# An antibody Fv against Coccomyxa SUMO

A threonine in an exposed loop, preceded by a lysine and an arginine, marks one side of this site on the small ubiquitin-related modifier (SUMO) of Coccomyxa. The other side is a short helix and a loop rich in acidic residues. All structures and effects on binding described here come from computation, and none from a laboratory test.

Target: MADEEATQAPQQDVKPEIKQDVQHLTLTVVHQDGSRVPFRVKRTTLFDKLFKAYCQKKSLDQNTLVFMGSDGQRLNAHQTPAEFDMEDGDTIEVQTHAIGGRC

Starting Fv: VH: EVQLVESGGGLVQPGGSLRLSCAASGYSISDYPLHWVRQAPGKGLEWVGMINVAIDRTRFNPNFKDRFTISADTSKNTAYLQMNSLRAEDTAVYYCATRSGSHPFLAYWGQGTLVTVSS VL: DIQMTQSPSSLSASVGDRVTITCKSSQSLANDNGSRNFLAWYQQKPGKAPKLLIYWATNLESGVPSRFSGSGSGTDFTLTISSLQPEDFATYYCQQGLSKVITFGQGTKVEIK

Modelled complex:
């Protein structure tokens, strides 16, 4: 019974098949616990799509997370990898907000 | 206020080398990528390359990557363009430029430094 | 790389004229939902550094007069000066910021008639 985790990778939404006429890159989401989840996206993909795929895979609420570029700059859902000049192999760091925000 | 000041331009013979400096003030060069853009006399703008100090990344226009390198010294808040194997067609005004915090386009420019490559 | 082609290469106009400059890219500059286009416009006067006018194709940079406007999407973009002023005689460049290699249009020189 192998492969259920592999079939849950967001390959269909975030990993389109590689085409020579589009700019695809692999971005790896790294949690402070050391876990790493790779996503295949275009430079023009909205981060919203990537954040939703990550949260679905981890069963997390997106509102409890902060996503940051490798330079510590916060990434917002309406932005794209191109705006941050991201390249293949770049990482996105994710951290949990302090518990008990505006509940 | 963000300010960028280029220096180090001058006359150099073909095959020679020259290092340009871009001294920044009003922000840290670790905050945003710093770009070099050149303009040959009477011609348009040509992007040379950039350095992102925060993630230790350089990127070049393919026309230059074998002859030019970009570095930075954060303690002096200064970026450098090292130009080697210079040719007559490298004669240009060289600008450094950087983005604003709100968008990735080049909001701040230095006044440029002239490099003349002539025998 | 993405080629940027401006039209016209030069034009002559009088103070008060409406001026239109076009820029065409070899590839779409839009993000996936079309909400942003990776296109900027710059003004350059002789002996001076370029000055950013328009970012994201339509957004006016702070301190730029409202007579300047940008429009278009995808591959076709326009810079408009609604009523040309004496200080607007300059060369104008478009620039794409989508690809890893930044490229500029060849420039459009606006001269006094």
């Amino acid at each position: 019974m192998a492969d259920e985790e592999a079939t849950q990778a967001p390959q269909q939404d975030v990993k389109p098949e590689i085409k020579q006429d589009v700019q695809h890159l692999t971005l790896t989401v790294v949690h402070q616990d050391g876990s790493r989840v790779p996503f295949r996206v275009k430079r023009t993909t909205l981060f919203d799509k990537l954040f939703k795929a990550y949260c679905q895979k981890k069963s997390l609420d997106q509102n409890t997370l902060v996503f940051m570029g490798s330079d510590g700059q916060r990434l917002n859902a309406h932005q794209t990898p191109a705006e941050f000049d991201m390249e293949d192999g770049d990482t996105i760091e994710v951290q949990t907000h302090a518990i008990g925000g505006r509940c | 206020e963000v300010q960028l000041v280029e220096s180090g331009g001058g006359l150099v013979q073909p095959g020679g080398s020259l290092r340009l400096s871009c001294a920044a003030s009003g922000y840290s060069i670790s905050d945003y990528p710093l770009h070099w853009v050149r303009q040959a006399p009477g011609k348009g703008l040509e992007w040379v390359g950039m350095i992102n100090v925060a993630i230790d990344r350089t990127r070049f226009n393919p026309n230059f990557k074998d002859r030019f390198t970009i570095s930075a010294d954060t303690s002096k808040n200064t970026a450098y363009l090292q130009m080697n194997s210079l040719r007559a067609e490298d004669t240009a005004v060289y600008y450094c430029a950087t983005r604003s915090g709100s968008h990735p386009f080049l909001a701040y420019w230095g006044q440029g430094t002239l490099v003349t490559v002539s025998s | 790389d993405i080629q940027m082609t401006q039209s016209p290469s030069s034009l002559s106009a009088s103070v008060g004229d409406r001026v239109t400059i076009t820029c065409k890219s070899s590839q779409s500059l839009a993000n996936d939902n079309g909400s942003r286009n990776f296109l900027a416009w710059y003004q350059q006067k002789p002996g001076k550094a370029p000055k950013l006018l328009i970012y994201w194709a339509t957004n006016l940079e702070s301190g730029v007069p409202s007579r300047f406007s940008g429009s278009g999407s995808g591959t076709d973009f326009t810079l408009t000066i609604s009523s040309l002023q004496p200080e607007d005689f300059a060369t104008y460049y478009c620039q794409q910021g989508l690809s890893k290699v930044i490229t500029f249009g060849q420039g459009t020189k606006v001269e006094i008639k």

Binder residues are labelled heavy or light and numbered sequentially along each chain, without an antibody numbering scheme. At the start, the light chain meets target Arg43, Thr44, Thr45, Ala82 and Glu83, while heavy CDR2 meets target Ser70, Asp71, Asp85, Glu87 and Asp90. Each trial modifies the running best and is compared with it.

## Heavy CDR2 and the acidic loop

Trial 1 is heavy Arg57Gln. The arginine lies against target Glu87 and forms salt bridges with it and with target Asp90. The substitution is predicted to weaken binding. Glutamine still touches Glu87 but has no charge to pair with either carboxylate. That is the likely cost, and a new salt bridge from light Asp32 to target Lys42 does not repay it.

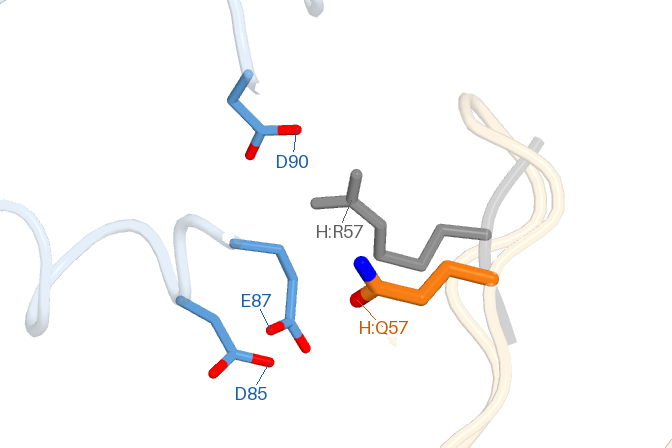
Heavy Arg57Gln with target Asp85, Glu87 and Asp90, showing the old side chain in gray, the new one in orange and the target's residues in blue. The close-ups each come from a single predicted structure, whose polar contacts are dashed; a bond that most other predictions lack is treated as absent in the text.

## The light chain and the threonine loop

Trial 2 is light Asp32Tyr, in CDR1. The aspartate hydrogen-bonds to target Thr44 and Thr45, and its backbone pairs with that of Thr44. In the prediction, this is a heavy loss for binding. The variant cannot be placed reliably on the target, so its contacts are unknown. A bulky, uncharged ring probably suits this close polar fit poorly.

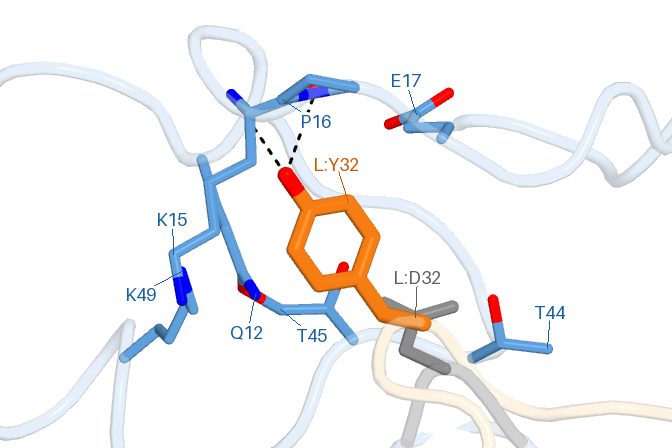
Light Asp32Tyr with target residues including Thr44, Thr45 and Lys49.

Trial 3 is light Asn31Arg, replacing the neighboring asparagine that rests against target Thr44. Against the running best, predicted binding is far weaker. Again no dependable binding arrangement emerges. Arginine may be too long for the space, or its charge may be unwelcome near target Lys42 and Arg43.

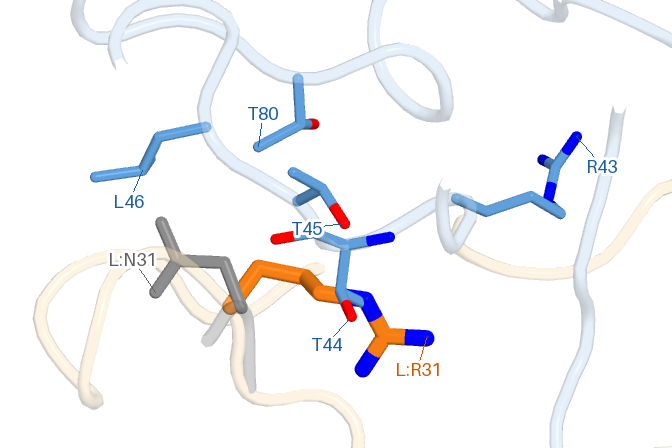
Light Asn31Arg, laid onto the earlier design's pose, with target Arg43, Thr44, Thr45, Leu46 and Thr80.

Trial 4 is light Leu98Val, in CDR3. The leucine touches target Thr44 and hydrogen-bonds through its backbone to target Arg43. Modelled affinity stands about level with that of the running best. Valine keeps both interactions and, along with light Gln27, reaches target Gln23. Light Asp32 trades its hydrogen bonds to the threonine side chains for contact with target Leu46. A backbone bond needs no particular side chain, which may explain the tolerance. The starting design remains the running best.

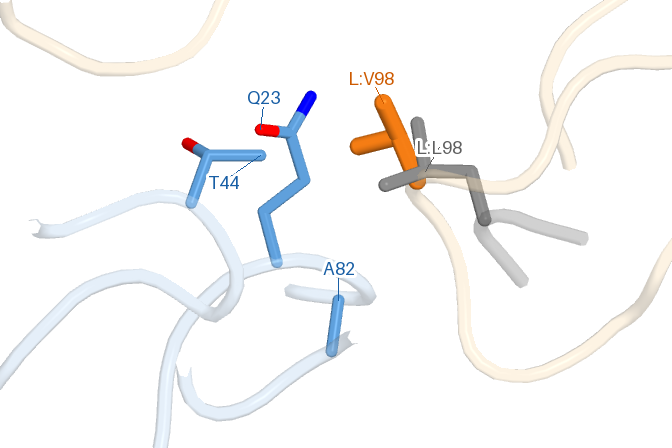
Light Leu98Val with target Gln23, Thr44 and Ala82.

## Heavy CDR1

Trial 5 changes the binder by heavy Tyr32Phe, at a residue with no lasting target contact. What follows is a predicted enhancement of binding, and the variant becomes the running best. The phenylalanine makes no lasting contact here either, so the contacts do not explain the gain. Removing the hydroxyl may subtly change how the loop sits.

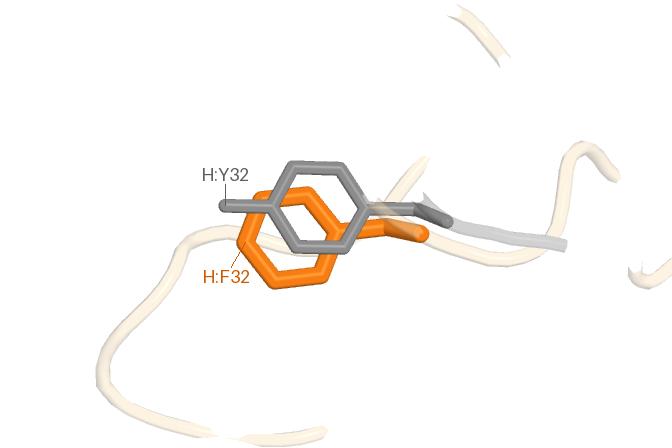
Heavy Tyr32Phe, with no target residue close enough to be drawn.

## The light chain along the helix and adjoining loop

Trial 6 is light Phe38Asp + Ser99Trp. The phenylalanine, in CDR1, covers target Ala82 and Glu83 on the helix, while the CDR3 serine only grazes target Arg43. The pair is computed to be a severe regression from the running best, and the complex has no trustworthy geometry. Aspartate would replace an aromatic surface with a negative charge beside Glu83, and tryptophan could crowd Arg43. Either might be responsible.

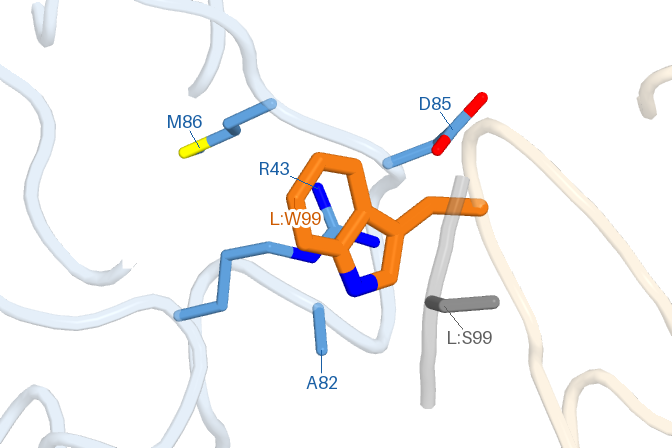
Light Ser99Trp, laid onto the earlier design's pose, with target Arg43, Ala82, Asp85 and Met86.

Trial 7 is light Phe38Tyr, on the same ring over target Ala82 and Glu83. It leaves predicted binding essentially as it is and is not carried forward. Tyrosine preserves the ring's contacts and adds hydrogen bonds to target Thr80 and Glu83, while light Trp56 loses touch with Glu83. The new bonds may do little more than replace bonds to water.

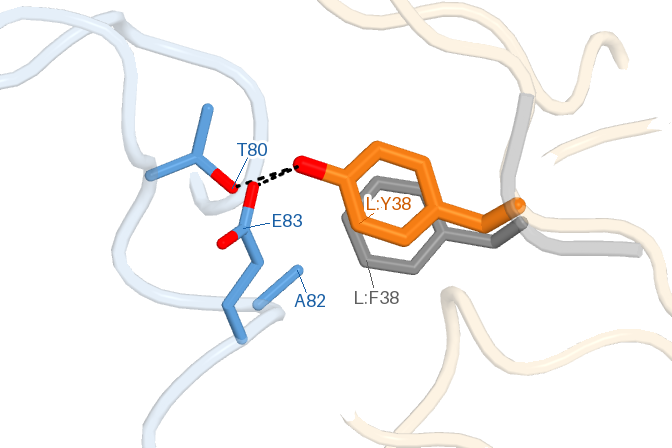
Light Phe38Tyr with target Thr80, Ala82 and Glu83.

Trial 8 is light Asp32Leu. In the running best, this aspartate lies against and hydrogen-bonds to target Thr44 and Thr45, and also forms a salt bridge with target Lys42. By the prediction, the substitution is a loss for binding. Leucine keeps the backbone pairing, stays against the threonines and touches target Glu4, but it makes none of the polar side-chain interactions. Together with the tyrosine result, this suggests that the position needs a small carboxylate more than it needs bulk.

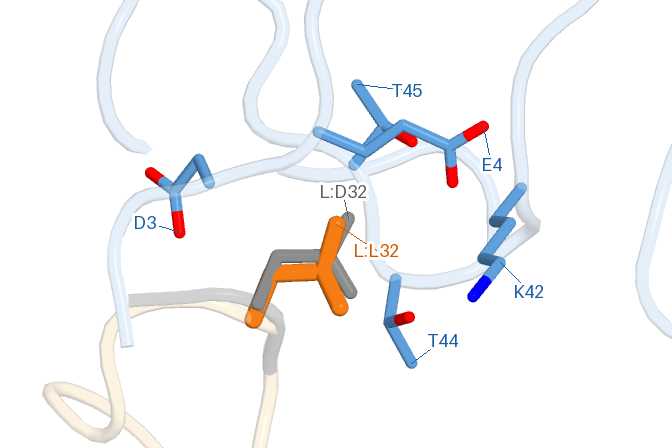
Light Asp32Leu with target residues including Glu4, Lys42, Thr44 and Thr45.

Trial 9 is light Asn33Asp, at a residue that leans on target Leu46. Compared with the running best, modelled binding is stronger, and the substitution is kept. Aspartate has nearly the same shape and makes the same contact, so no new bond accounts for the gain. Longer-range attraction to the basic residues around this target loop is one possibility.

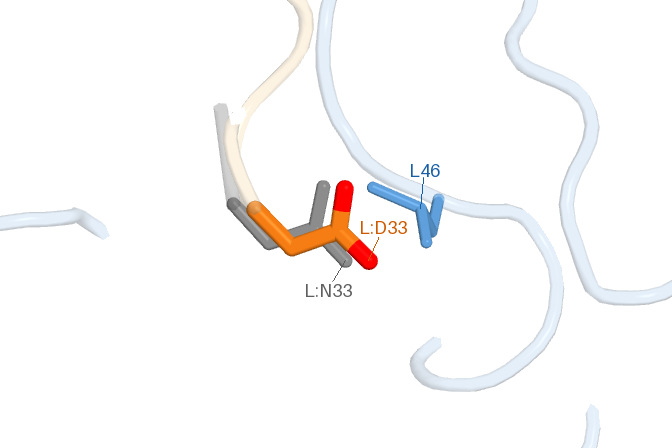
Light Asn33Asp with target Leu46.

## Heavy CDR2 and light CDR3

Trial 10 is heavy Asn52Lys + light Val101Pro. The asparagine just brushes target Asp85, and the valine makes no sustained target contact. Predicted affinity stands above that of the running best, so both substitutions are carried forward.

The lysine hydrogen-bonds to the backbone of target Phe84, while the proline stays off the target. Heavy Pro104 now meets target Glu83, light Lys100 forms a salt bridge with target Asp85, and light Asp32 bonds to the backbone of target Thr45. Heavy Arg57 gives up its salt bridge to target Glu87 and a bond to the Asp85 backbone, and heavy Arg59 is no longer close to the like charge of target Arg43. Lysine plausibly suits the acidic surroundings, and proline may steady light CDR3, but their contributions cannot be separated.

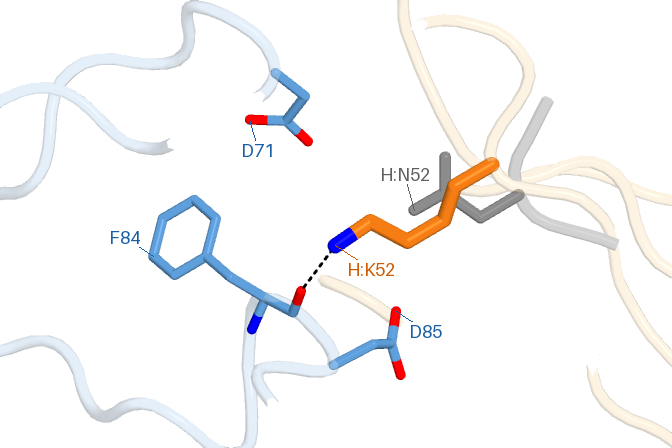
Heavy Asn52Lys with target Asp71, Phe84 and Asp85.

## The CDR3 loops and light CDR1

Trial 11 changes the binder by heavy Ser102Leu + light Asn31Thr. The serine, in CDR3, has no regular target partner, and the asparagine now rests on target Leu46. No net effect on binding is predicted, and neither substitution is kept. The leucine finds no partner, and the threonine touches target Thr80 in place of Leu46. Light Arg36 gains a hydrogen bond to the backbone of target His78, while light Asp32 loses its bond to the Thr45 backbone. These exchanges appear to balance.

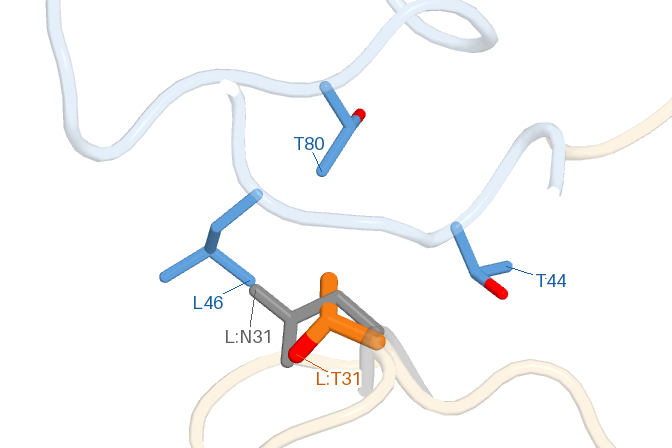
Light Asn31Thr with target Thr44, Leu46 and Thr80.

Trial 12 is heavy Leu106Phe + light Gly97Val, at CDR3 positions without persistent target contact. The computed result is no real change from the running best. Neither larger side chain engages the target, so the added hydrophobic surface probably has nothing to contribute there.

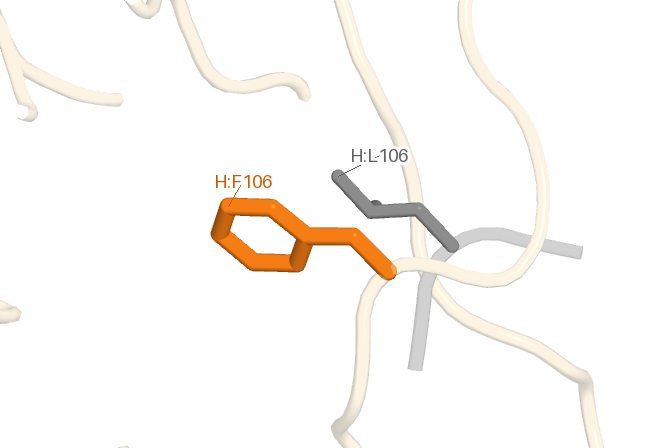
Heavy Leu106Phe, with no target residue close enough to be drawn.

## The heavy-chain loops

Trial 13 is heavy Asp31Met + Arg57Tyr. The aspartate, in CDR1, skims target Gln73, while the arginine lies along target Glu87 and pairs with target Asp90. Together the substitutions are expected to weaken binding. Methionine makes no lasting contact, and tyrosine keeps the Glu87 contact without the salt bridge. Heavy Lys52 gains contact with target Asp85, including a bond to its backbone, and light Asp32 loses its bond to the target Thr45 backbone. The missing positive charge is a likely cause, in line with trial 1, though the methionine may share the blame.

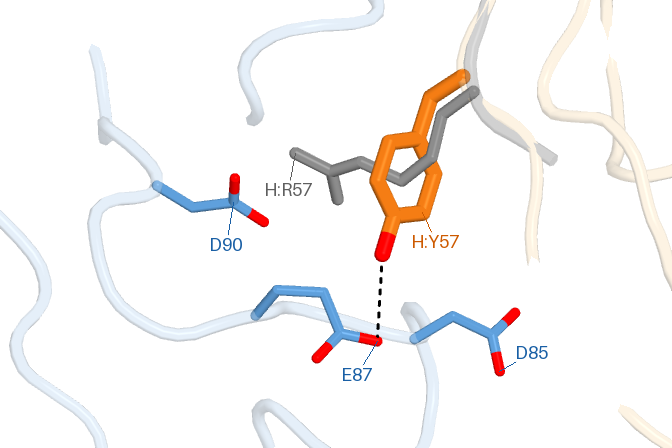
Heavy Arg57Tyr with target Asp85, Glu87 and Asp90.

Trial 14 is heavy Arg57Asn alone, again replacing the partner of target Glu87 and Asp90. The prediction makes this a loss for binding. The short asparagine hardly reaches Glu87, and the Fv shifts on the target. Heavy Lys52 picks up the target Asp85 backbone, but heavy Arg99 and light Asp32 lose their bonds to the backbones of target Glu83 and Thr45, respectively. Glutamine, tyrosine and asparagine all lack the charge to pair with Asp90, which is the simplest explanation common to them.

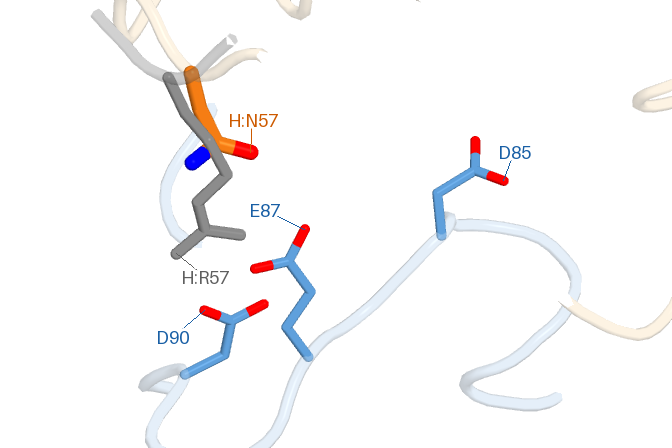
Heavy Arg57Asn with target Asp85, Glu87 and Asp90.

Trial 15 is heavy His103Tyr, at a CDR3 residue that does not consistently meet the target. Set against the running best, predicted binding is roughly equivalent, and the histidine stays. Tyrosine does not engage the target either, so exchanging the rings seems to matter little.

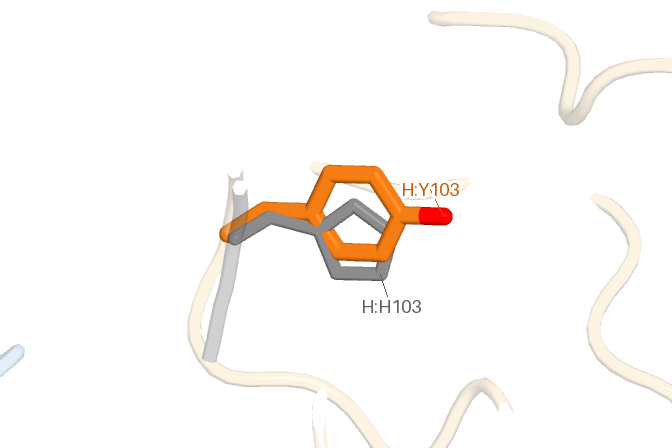
Heavy His103Tyr, with no target residue close enough to be drawn.

## Light CDR1 and CDR3

Trial 16 is light Arg36Met + Leu98Ile. The arginine forms a salt bridge with target Glu83, and the leucine touches target Thr44 while its backbone bonds to target Arg43. Computed affinity stands below that of the running best. Isoleucine keeps the leucine's interactions, but methionine leaves the target, and light Asn31 parts from target Leu46. Since valine is tolerated at light position 98, the lost salt bridge is the likelier cause, although no variant isolates it.

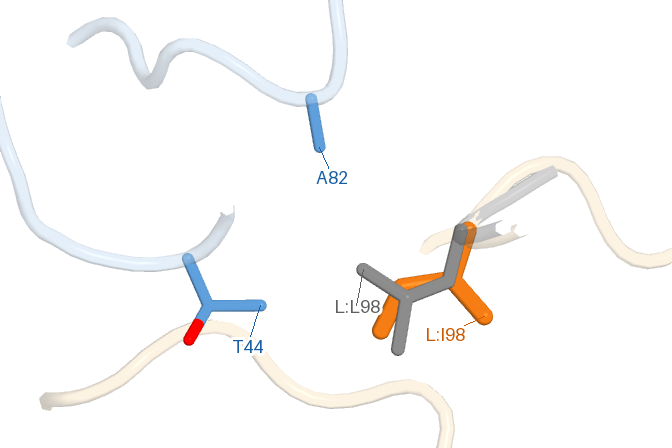
Light Leu98Ile with target Thr44 and Ala82.

Trial 17 changes the binder by light Asn31Thr alone, replacing the side chain that rests on target Leu46. No net effect on binding follows in the prediction, so the running best stands. As in trial 11, threonine touches target Thr80 and light Arg36 bonds to the backbone of target His78. This suggests that heavy Ser102Leu does little in that pair, and that light position 31 accepts a small neutral residue far more readily than arginine.

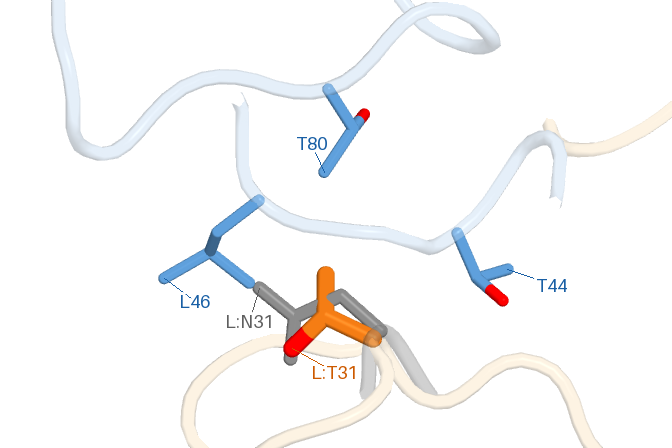
Light Asn31Thr with target Thr44, Leu46 and Thr80.

## The whole interface

The best design overall comes from trial 10 and carries heavy Tyr32Phe + heavy Asn52Lys + light Asn33Asp + light Val101Pro. It is predicted to bind far better than the starting Fv, with a confidently modelled interface in which heavy Phe32 now touches target Gln73.

Final Fv: VH: EVQLVESGGGLVQPGGSLRLSCAASGYSISDFPLHWVRQAPGKGLEWVGMIKVAIDRTRFNPNFKDRFTISADTSKNTAYLQMNSLRAEDTAVYYCATRSGSHPFLAYWGQGTLVTVSS VL: DIQMTQSPSSLSASVGDRVTITCKSSQSLANDDGSRNFLAWYQQKPGKAPKLLIYWATNLESGVPSRFSGSGSGTDFTLTISSLQPEDFATYYCQQGLSKPITFGQGTKVEIK

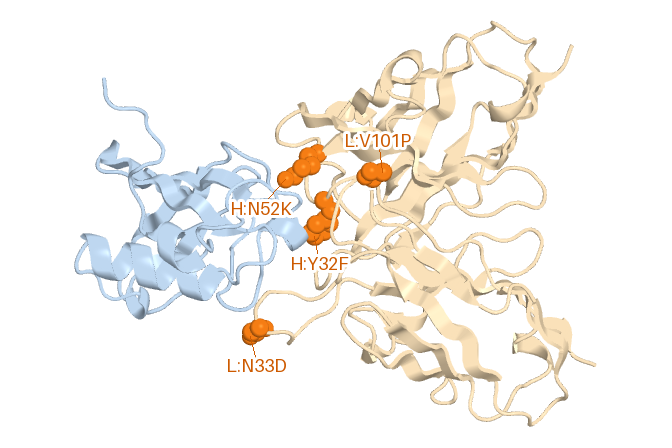
The whole final complex, with the target in pale blue, the binder in pale orange and the side chains that differ from the start as orange spheres.

## What the target wants

The predictions favor a binder that matches the charge on each side of the site. The acidic side calls for long, positive side chains, most clearly heavy Arg57 facing target Asp90. Heavy Arg59 pairs with target Glu87, light Lys100 with target Asp85, and light Arg36 with target Glu83. Heavy Lys52 adds a bond to the target Phe84 backbone, though its benefit is seen only together with light Pro101.

At the threonine loop, the predictions favor small acidic residues: light Asp32 against target Lys42, Thr44 and Thr45, and light Asp33 beside target Leu46. Light position 31 accepts asparagine or threonine, and light position 98 accepts leucine or valine. An aromatic ring at light position 38 suits target Ala82 and Glu83, and phenylalanine is preferred to tyrosine at heavy position 32.

The predictions argue against removing the charge at heavy position 57, placing leucine or tyrosine at light position 32, putting arginine at light position 31, and introducing light Phe38Asp + Ser99Trp or light Arg36Met + Leu98Ile. Larger side chains at the CDR3 positions that do not reach the target bring no predicted gain.